# Antibody Fv variants against the N-terminal Ras-GEF domain of Rap guanine nucleotide exchange factor 1

The binder covers a mostly helical surface on the N-terminal Ras-GEF domain of Caenorhabditis elegans Rap guanine nucleotide exchange factor 1. Aromatic and aliphatic side chains share this surface with lysines, an arginine and an acidic stretch that runs from a loop into a helix. All complexes described here are modeled, and all binding outcomes are predictions rather than measurements.

Target sequence: CGYSVMAGKAEKILEYVLETRIDALGDDISELDVFVEDFILTHDAFMPDNTVCNFLKSYYFRTPYRATRDSITDSCTEEVRCKRRVVQFVYVWCSLLRVNFFLNPVTNSFVEELFCHVIDDRKRLGGMEDILTRIGSIR

Starting Fv: VH: QVQLVQSGAEVKKPGASVKVSCKAFGYTGGYLQIHWVRQAPGQGLEWVGWIVIQIGWIRYAQKFQGRVTMTRDTSISTAYMELSRLRSDDTAVYYCARGNPKLKDAFDSWGQGTMVTVSS VL: DIQMTQSPSSVSASVGDRVTIACQASQYISSRLNWYQQRPGKAPQLLIYAASRLYSGVPSRFSGSGSGTDFTLTINSLQPEDFATYYCQQNLRLPFTFGGGTKLEIK

Predicted starting complex, target first:
């Protein structure tokens, strides 16, 4: 009961982080973002690591709706954007927790799973090279 | 341009509570990151906390933890700040301000301020 | 908490002068420093964000510089409307904190 309410709010917070905070970082994610840091350091009180990873996986595979007849190109761009957001978030998460990220079997296993998804998606989607480089650097 | 309009001045006795509202106008959708900042007479600025209205994500400065409550009503784009167990040193102008992620969270729009006076 | 120290606490200057206000952070804050102007009886207004970026509509006589812990706000060719108190603010780490302010008086 209490977990259900917190899980719904937690997912909205993580979605905000992905769509607003991670996007605002752009290609240079070396600077700390106070919202991303706050989420990463406090989320285990209301959103366990496995729940975070499950949400991230769901978000990674989103295929946003088309808006126009030229939307196939826009849809592929938006699909890749969702994947970039997830990989960027995981990179920041790993950067903040360092060795503790890899000592946690849930997060360590998720990185390996995500890497495999990125390799598979590179076969059908353009614009995945920066994402592949980023996830590879985490491993 | 986002405009922020706050509720009117309040006079309170020690021990009471006050609730200040901050309504946003002229935004184009998305998320509203609202901060509360207070300024005692003749003094500088002090950050109280923030709320992201659409999702209810809140953080308070530790100094106010336990006495401040931030809420919102997304249907009217309004944030609220309630400060309880008021003391004379809570006398201040309370501002709301919008943090803009595109400007690295700088406060690019401020409400007009709400004077809260706490006296016996 | 990151303490922000402004100097001087007040300054008197004439129209046309160049004024420099300093702000020092007690810890590294990268370039996450903002400058606000507050005229008497008014809410603060944003001047500079990210240490050196001029906010839209702010006159070009205002400029900011610095990174890390030491920052400055410079007003070139001071105008009568620049009479105000100026605050720096770090927004890298919670709680966000402001300098004590610098009151600029025009003679």
């Amino acid at each position: 009961c209490g977990y259900s309410v917190m899980a719904g709010k937690a997912e909205k917070i993580l979605e905000y982080v992905l769509e607003t905070r991670i996007d605002a970082l752009g290609d240079d994610i070396s600077e700390l973002d106070v919202f991303v840091e706050d989420f990463i350091l406090t989320h285990d009180a209301f959103m366990p690591d496995n729940t975070v990873c499950n949400f991230l996986k769901s978000y990674y595979f989103r295929t946003p709706y088309r808006a126009t007849r030229d939307s196939i190109t826009d849809s592929c761009t938006e699909e890749v954007r969702c994947k970039r957001r997830v990989v960027q978030f995981v990179y920041v998460w790993c950067s903040l927790l360092r060795v503790n990220f890899f000592l946690n079997p849930v997060t360590n296993s998720f990185v390996e799973e995500l890497f495999c998804h990125v390799i598979d998606d590179r076969k059908r989607l353009g614009g995945m090279e920066d994402i592949l480089t980023r996830i590879g650097s985490i491993r | 341009q986002v405009q922020l309009v706050q509720s009117g001045a309040e006079v309170k006795k020690p021990g009471a509570s006050v609730k200040v509202s901050c309504k946003a106008f002229g935004y184009t959708g998305g998320y509203l990151q609202i901060h509360w900042v207070r300024q005692a007479p003749g003094q500088g600025l002090e950050w109280v906390g923030w709320i992201v209205i659409q999702i209810g994500w809140i953080r308070y400065a530790q100094k106010f933890q336990g006495r401040v409550t931030m809420t919102r009503d997304t249907s009217i784009s309004t944030a609220y700040m309630e400060l309880s167990r008021l003391r004379s040193d809570d006398t201040a102008v309370y501002y709301c301000a919008r943090g803009n992620p595109k400007l690295k969270d700088a406060f690019d729009s401020w409400g007009q301020g709400t004077m809260v006076t706490v006296s016996s | 908490d990151i303490q922000m120290t402004q100097s001087p606490s007040s300054v008197s200057a004439s129209v046309g002068d160049r004024v420099t206000i300093a702000c020092q952070a007690s810890q590294y804050i990268s370039s996450r420093l903002n400058w606000y102007q507050q005229r008497p009886g008014k809410a603060p207004q944003l001047l500079i964000y990210a240490a050196s970026r001029l906010y839209s509509g702010v006159p070009s006589r205002f400029s900011g510089s610095g990174s890390g812990t030491d920052f400055t706000l410079t007003i070139n060719s001071l105008q009568p409307e620049d009479f105000a108190t100026y605050y720096c603010q770090q927004n890298l780490r919670l709680p966000f904190t402001f300098g004590g302010g610098t009151k600029l008086e025009i003679k």

Numbering is sequential along each chain rather than following an antibody scheme. Binder residues carry the prefix VH or VL, and unprefixed residues belong to the target. Each round is compared with the parent sequence, the best design up to that point, which changes only when a variant improves on it.

1. Following VL F96Y in CDR-L3, the complex is predicted to be about equally stable. Both rings rest against Val34, so the added hydroxyl appears to offer little at this nonpolar contact. The parent sequence keeps VL Phe96.

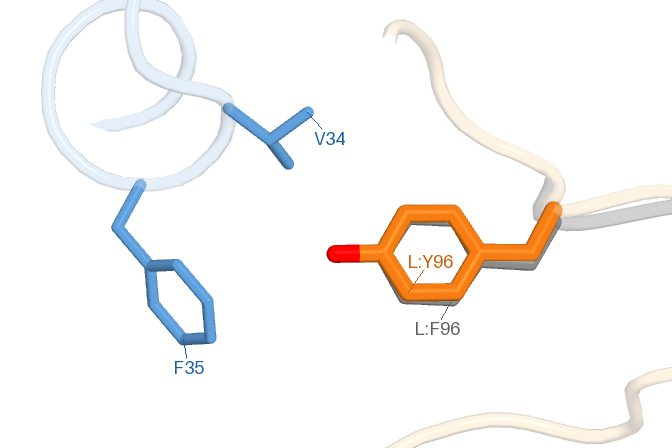
VL F96Y beside Val34 and Phe35, with the old side chain in gray, the new one in orange and target residues in blue. The close-ups each come from a single predicted structure, whose polar contacts are dashed; a bond that most other predictions lack is treated as absent in the text.

2. Modeling suggests that, upon VH I55V in CDR-H2, the binder retains its affinity. Valine is one carbon smaller but still reaches Lys12, Ile13 and Tyr16, so either branched side chain seems able to cover this patch. The replacement is not kept.

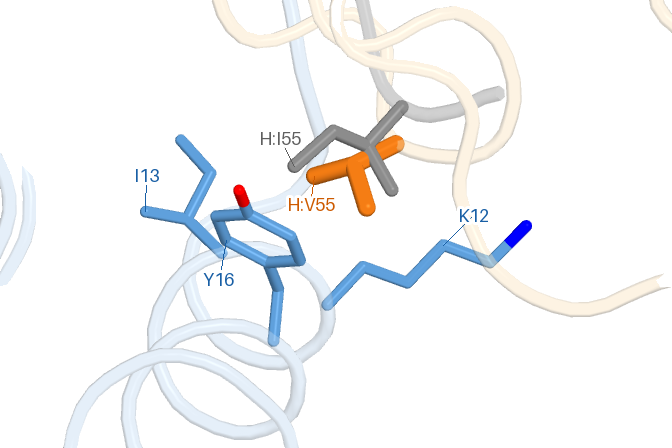
VH I55V with Lys12, Ile13 and Tyr16.

3. It would seem that VH Y31F in CDR-H1 with VH D105W in CDR-H3 leaves predicted affinity far lower. In the parent sequence, VH Tyr31 lies against Tyr16, and VH Asp105 forms a salt bridge with Arg21 despite the nearby like charge of Asp33. The variant cannot be placed reliably on the target. Trading a carboxylate for a bulky indole is the more drastic change, but the two effects are not separated.

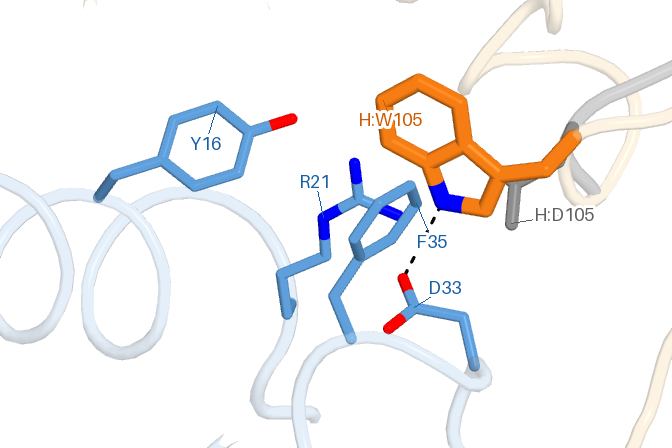
VH D105W with Tyr16, Arg21, Asp33 and Phe35.

4. The change is VH W57I in CDR-H2 with VH D105Q, and the computed hold on the target is far looser. VH Trp57 ordinarily spans Ile13, Tyr16, Val17, Phe35, Asp38 and Phe39. Isoleucine probably cannot cover that area, and neutral glutamine cannot form the salt bridge to Arg21. Either loss could matter, and the variant's binding geometry is too uncertain to assign new contacts.

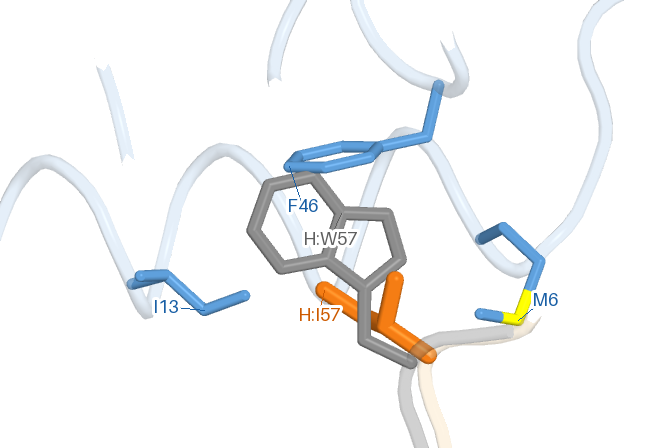
VH W57I with Met6, Ile13 and Phe46, the old binder superimposed on the new pose.

5. With VH Q33E in CDR-H1 and VH G56D in CDR-H2, binding rises slightly, per the model. Where VH Gln33 touches Phe35, the glutamate packs against and hydrogen-bonds to Tyr16 and forms a salt bridge with Arg21. VH Asp56 preserves the backbone hydrogen bond to Lys9. Added negative charge plausibly suits these basic neighbors, though neither replacement can be credited alone. Both enter the parent sequence.

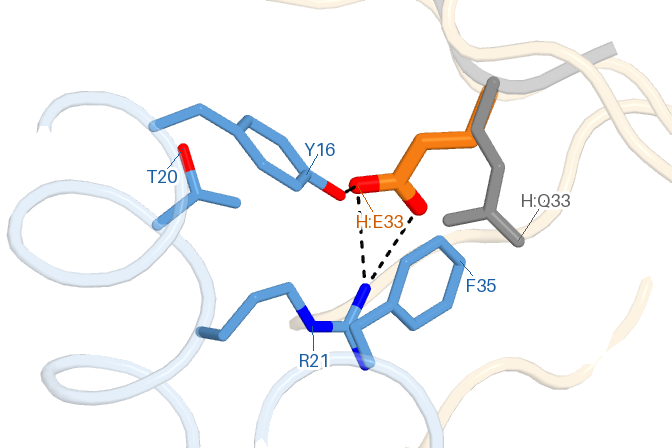
VH Q33E with Tyr16, Thr20, Arg21 and Phe35.

6. VH Y31S is expected to be neutral for binding relative to the parent sequence. Serine still touches Tyr16, which suggests that this CDR-H1 contact does not need an aromatic ring. VH Tyr31 stays.

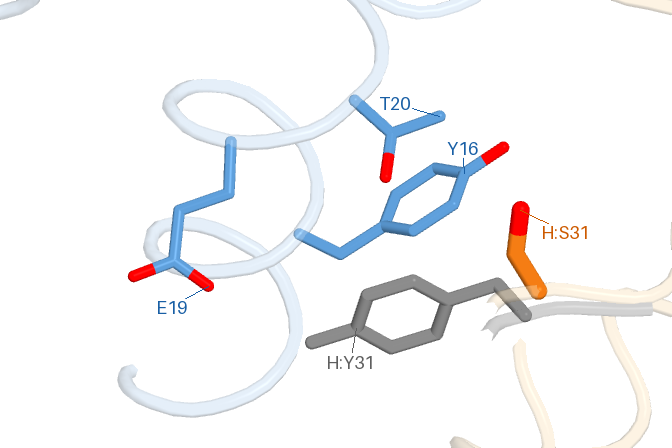
VH Y31S with Tyr16, Glu19 and Thr20.

7. Following VH K104H and VH D105I in CDR-H3, the modeled complex is far less stable. Salt bridges from VH Lys104 to Glu31 and from VH Asp105 to Arg21 both disappear. Histidine finds no lasting partner, and isoleucine settles against Phe35. That nonpolar contact apparently cannot make up for the lost charge pairs, and both replacements are dropped.

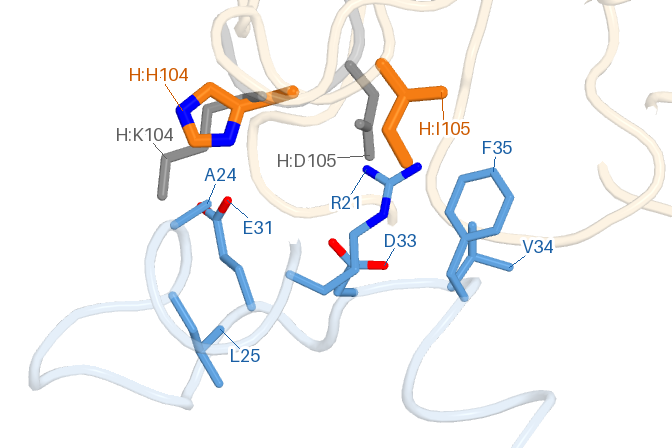
VH D105I and VH K104H with Arg21, Ala24, Leu25, Glu31, Asp33, Val34 and Phe35.

8. Modeling suggests that, upon VL L92R in CDR-L3, the binder gains affinity. Leucine only grazes Leu32 and Val34, whereas arginine lies against Leu32 and forms a salt bridge with Glu37. A long aliphatic stem ending in a positive charge seems well matched to these adjoining nonpolar and acidic residues. VL Arg92 is carried forward.

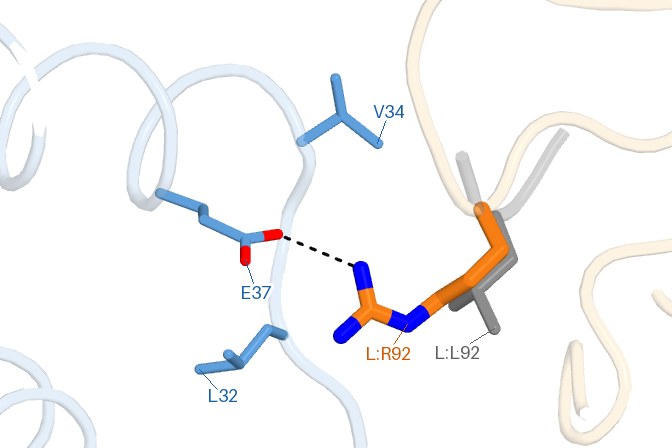
VL L92R with Leu32, Val34 and Glu37.

9. It would seem that VL S30Y in CDR-L1 leaves predicted affinity lower. The serine's hydrogen bond to Glu31 gives way to tyrosine packing against the target's own Ser30, and VL Arg32 exchanges its salt bridge with Glu31 for a hydrogen bond to that residue's backbone. The ring may disturb the polar fit to this loop, so VL Ser30 remains.

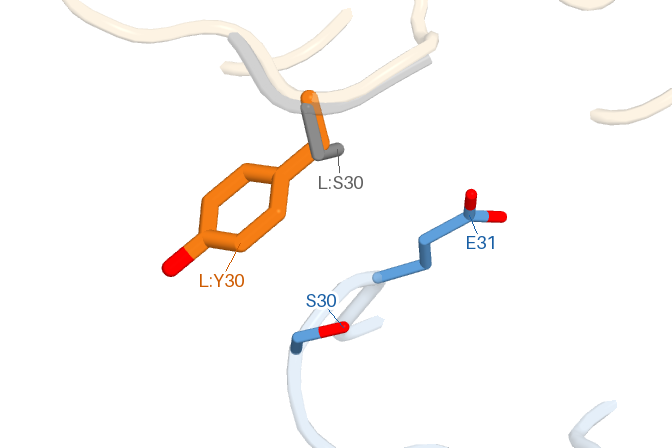
VL S30Y with the target's Ser30 and Glu31.

10. The change is again VH I55V, now in the updated parent sequence, and the computed hold is neither tighter nor looser. Valine maintains the contacts with Lys12, Ile13 and Tyr16, so the tolerance seen in round 2 extends to this background. VH Ile55 is retained.

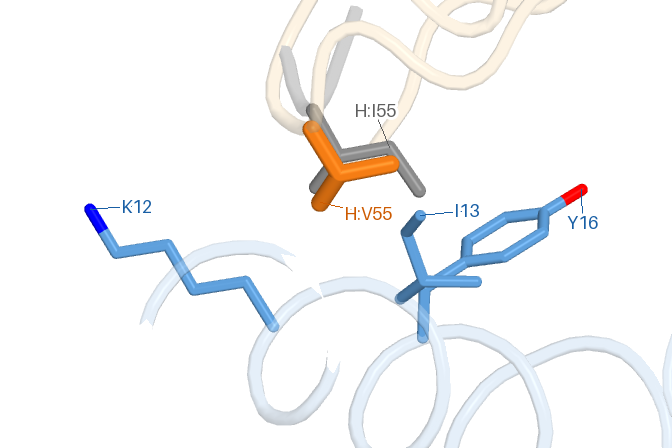
VH I55V beside Lys12, Ile13 and Tyr16.

11. With VH P101T in CDR-H3, binding holds steady, per the model. Threonine covers Thr20 and Arg21 as proline does, suggesting that the proline ring is dispensable. Elsewhere, VH Glu33 loses its salt bridge while VH Trp50 gains contact with Tyr16. The parent sequence is unchanged.

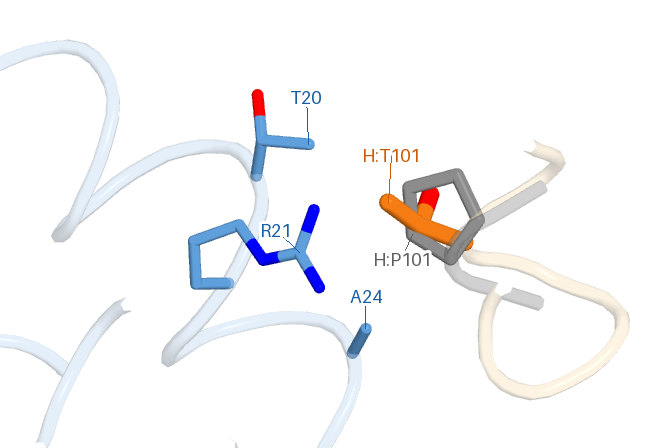
VH P101T with Thr20, Arg21 and Ala24.

12. VH V52L in CDR-H2 is predicted to be neutral for binding. Leucine meets Tyr16 as valine does, although VH Trp57 loses touch with Val17 and Phe39. A slightly larger aliphatic group seems to fit without benefit and is not adopted.

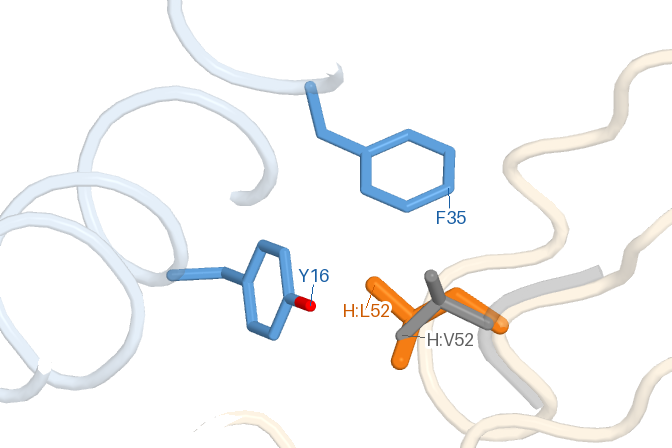
VH V52L with Tyr16 and Phe35.

13. Following the reversion VH E33Q, the complex is computed to be about equally stable. Glutamine keeps the contact with Phe35 but gives up those with Tyr16 and the salt bridge to Arg21. These interactions thus appear to add little here, which cautions against attributing round 5 to the glutamate alone. VH Glu33 stays in place.

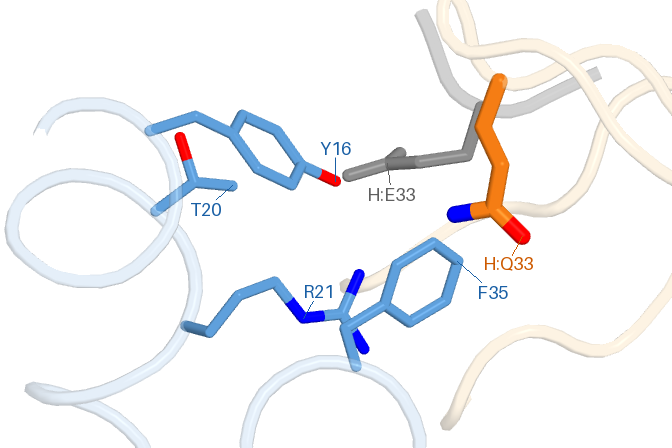
VH E33Q with Tyr16, Thr20, Arg21 and Phe35.

14. Modeling suggests that, upon VH I58Q in CDR-H2 and VL R92L, the binder loses affinity. VH Ile58 has no consistent target contact, and glutamine merely brushes Lys9. VL Leu92 forfeits the salt bridge to Glu37 and the close contact with Leu32. Round 8 makes this reversion the likelier cause, and neither replacement is kept.

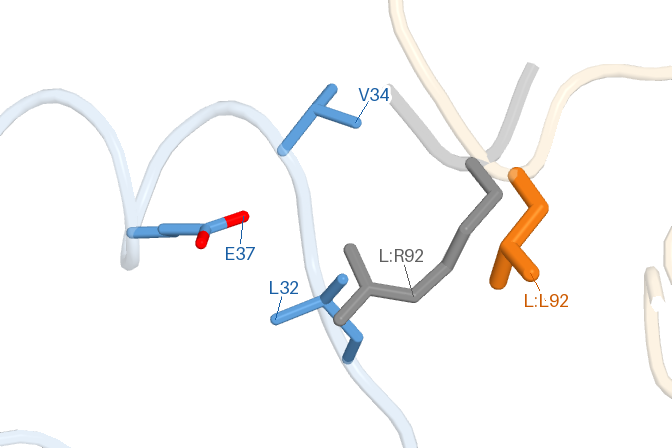
VL R92L with Leu32, Val34 and Glu37.

15. It would seem that VH V52Y leaves modeled affinity lower. Tyrosine keeps the packing against Tyr16, reaches Phe35 and hydrogen-bonds to Tyr16 and Arg21. However, VH Ile55 parts from Lys12, VH Asp56 loses its hydrogen bond to Lys9, and VL Arg92 loses its salt bridge. The ring may win local contacts at the expense of the wider fit, and VH Val52 remains.

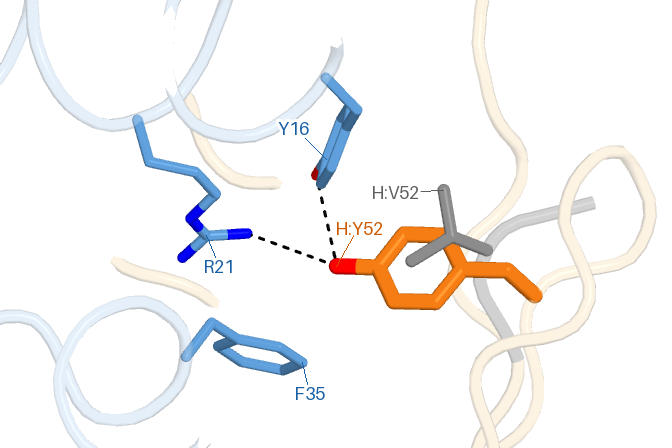
VH V52Y with Tyr16, Arg21 and Phe35.

16. The change is VH E33M with VH D56L, and the predicted hold is essentially unaltered. Methionine retains only the Phe35 contact, while leucine keeps the backbone hydrogen bond to Lys9 and also leans against that residue. New nonpolar packing may offset the loss of both negative charges. The parent sequence stands.

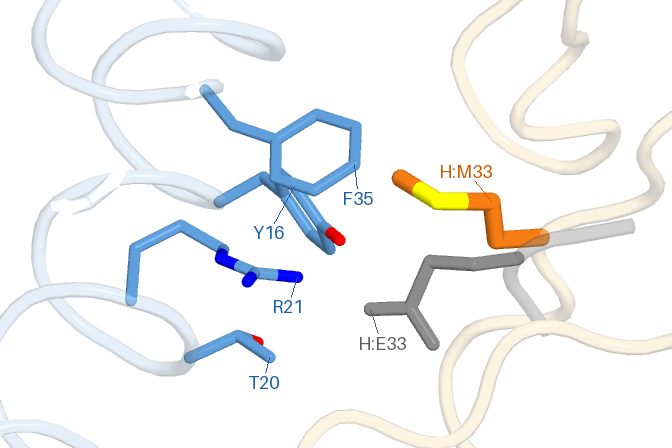
VH E33M with Tyr16, Thr20, Arg21 and Phe35.

17. With VH P101V, binding rises slightly, per the model. Valine rests on Thr20 and Arg21, just as proline and the similarly shaped threonine do, so the contacts do not explain the small gain. VH Val101 joins the parent sequence.

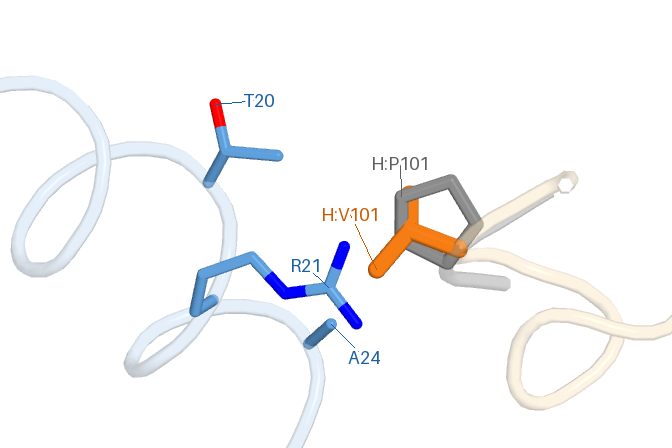
VH P101V with Thr20, Arg21 and Ala24.

18. VH V101R is expected to be neutral for binding relative to the new parent sequence. Arginine maintains packing with Thr20 and Arg21 and adds a hydrogen bond to the Thr20 backbone. Elsewhere, VH Lys104 gains a salt bridge while VL Arg32 and VL Arg92 lose theirs. Gains and losses may cancel, and valine is retained.

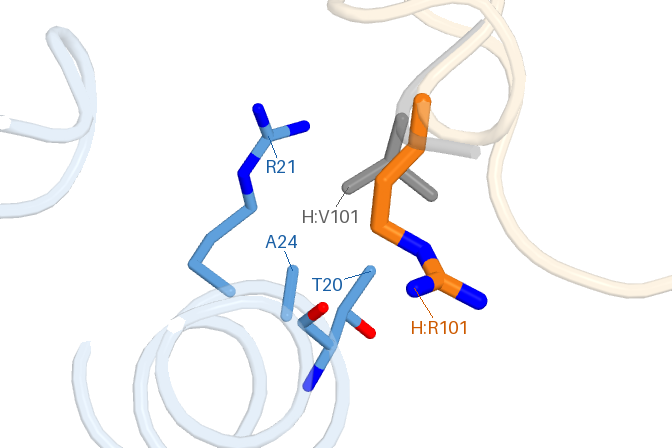
VH V101R with Thr20, Arg21 and Ala24.

The best design overall is that of round 17, which carries VH Q33E, VH G56D, VH P101V and VL L92R. Its interface is modeled with confidence, and its predicted binding is far better than that of the starting Fv.

Final Fv: VH: QVQLVQSGAEVKKPGASVKVSCKAFGYTGGYLEIHWVRQAPGQGLEWVGWIVIQIDWIRYAQKFQGRVTMTRDTSISTAYMELSRLRSDDTAVYYCARGNVKLKDAFDSWGQGTMVTVSS VL: DIQMTQSPSSVSASVGDRVTIACQASQYISSRLNWYQQRPGKAPQLLIYAASRLYSGVPSRFSGSGSGTDFTLTINSLQPEDFATYYCQQNRRLPFTFGGGTKLEIK

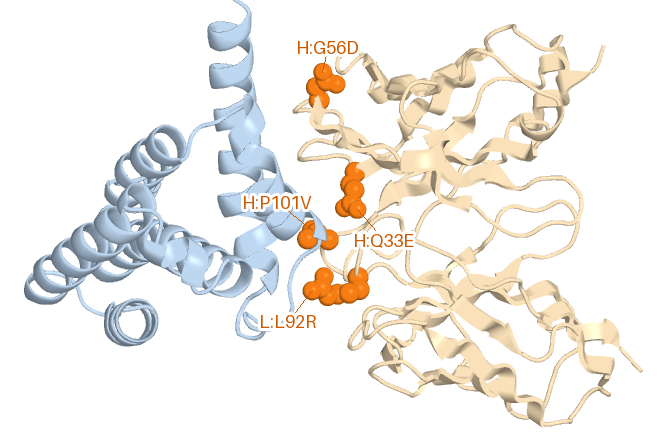
The whole final complex, with the target in pale blue, the binder in pale orange and side chains that differ from the start as orange spheres.

The predictions favor a binder that covers the target's nonpolar helical surface and pairs with the charges around it. VH Trp57 supplies a broad aromatic face over Ile13, Tyr16, Val17, Phe35 and Phe39, supported by VH Trp50 and modest aliphatic side chains at VH positions 52 and 55, while VL Leu94 and VL Phe96 cover Val34. The acidic stretch favors arginine, most clearly at VL position 92. In the final model, VL Arg92 and VL Arg93 pair with Glu37, VL Arg32 with Glu31, and VH Arg59 with Asp38. In the opposite sense, VH Asp105 offers a carboxylate to Arg21.

VH positions 31, 33, 56 and 101 tolerate varied chemistry, with a slight predicted preference for valine at the last. The models disfavor a bulky tyrosine at VH position 52 or VL position 30, where valine and serine respectively fare better. They also argue against replacing VH Trp57 or VH Asp105, or the neighboring VH Lys104: every variant lacking one of them is predicted to bind far worse, although none was replaced on its own.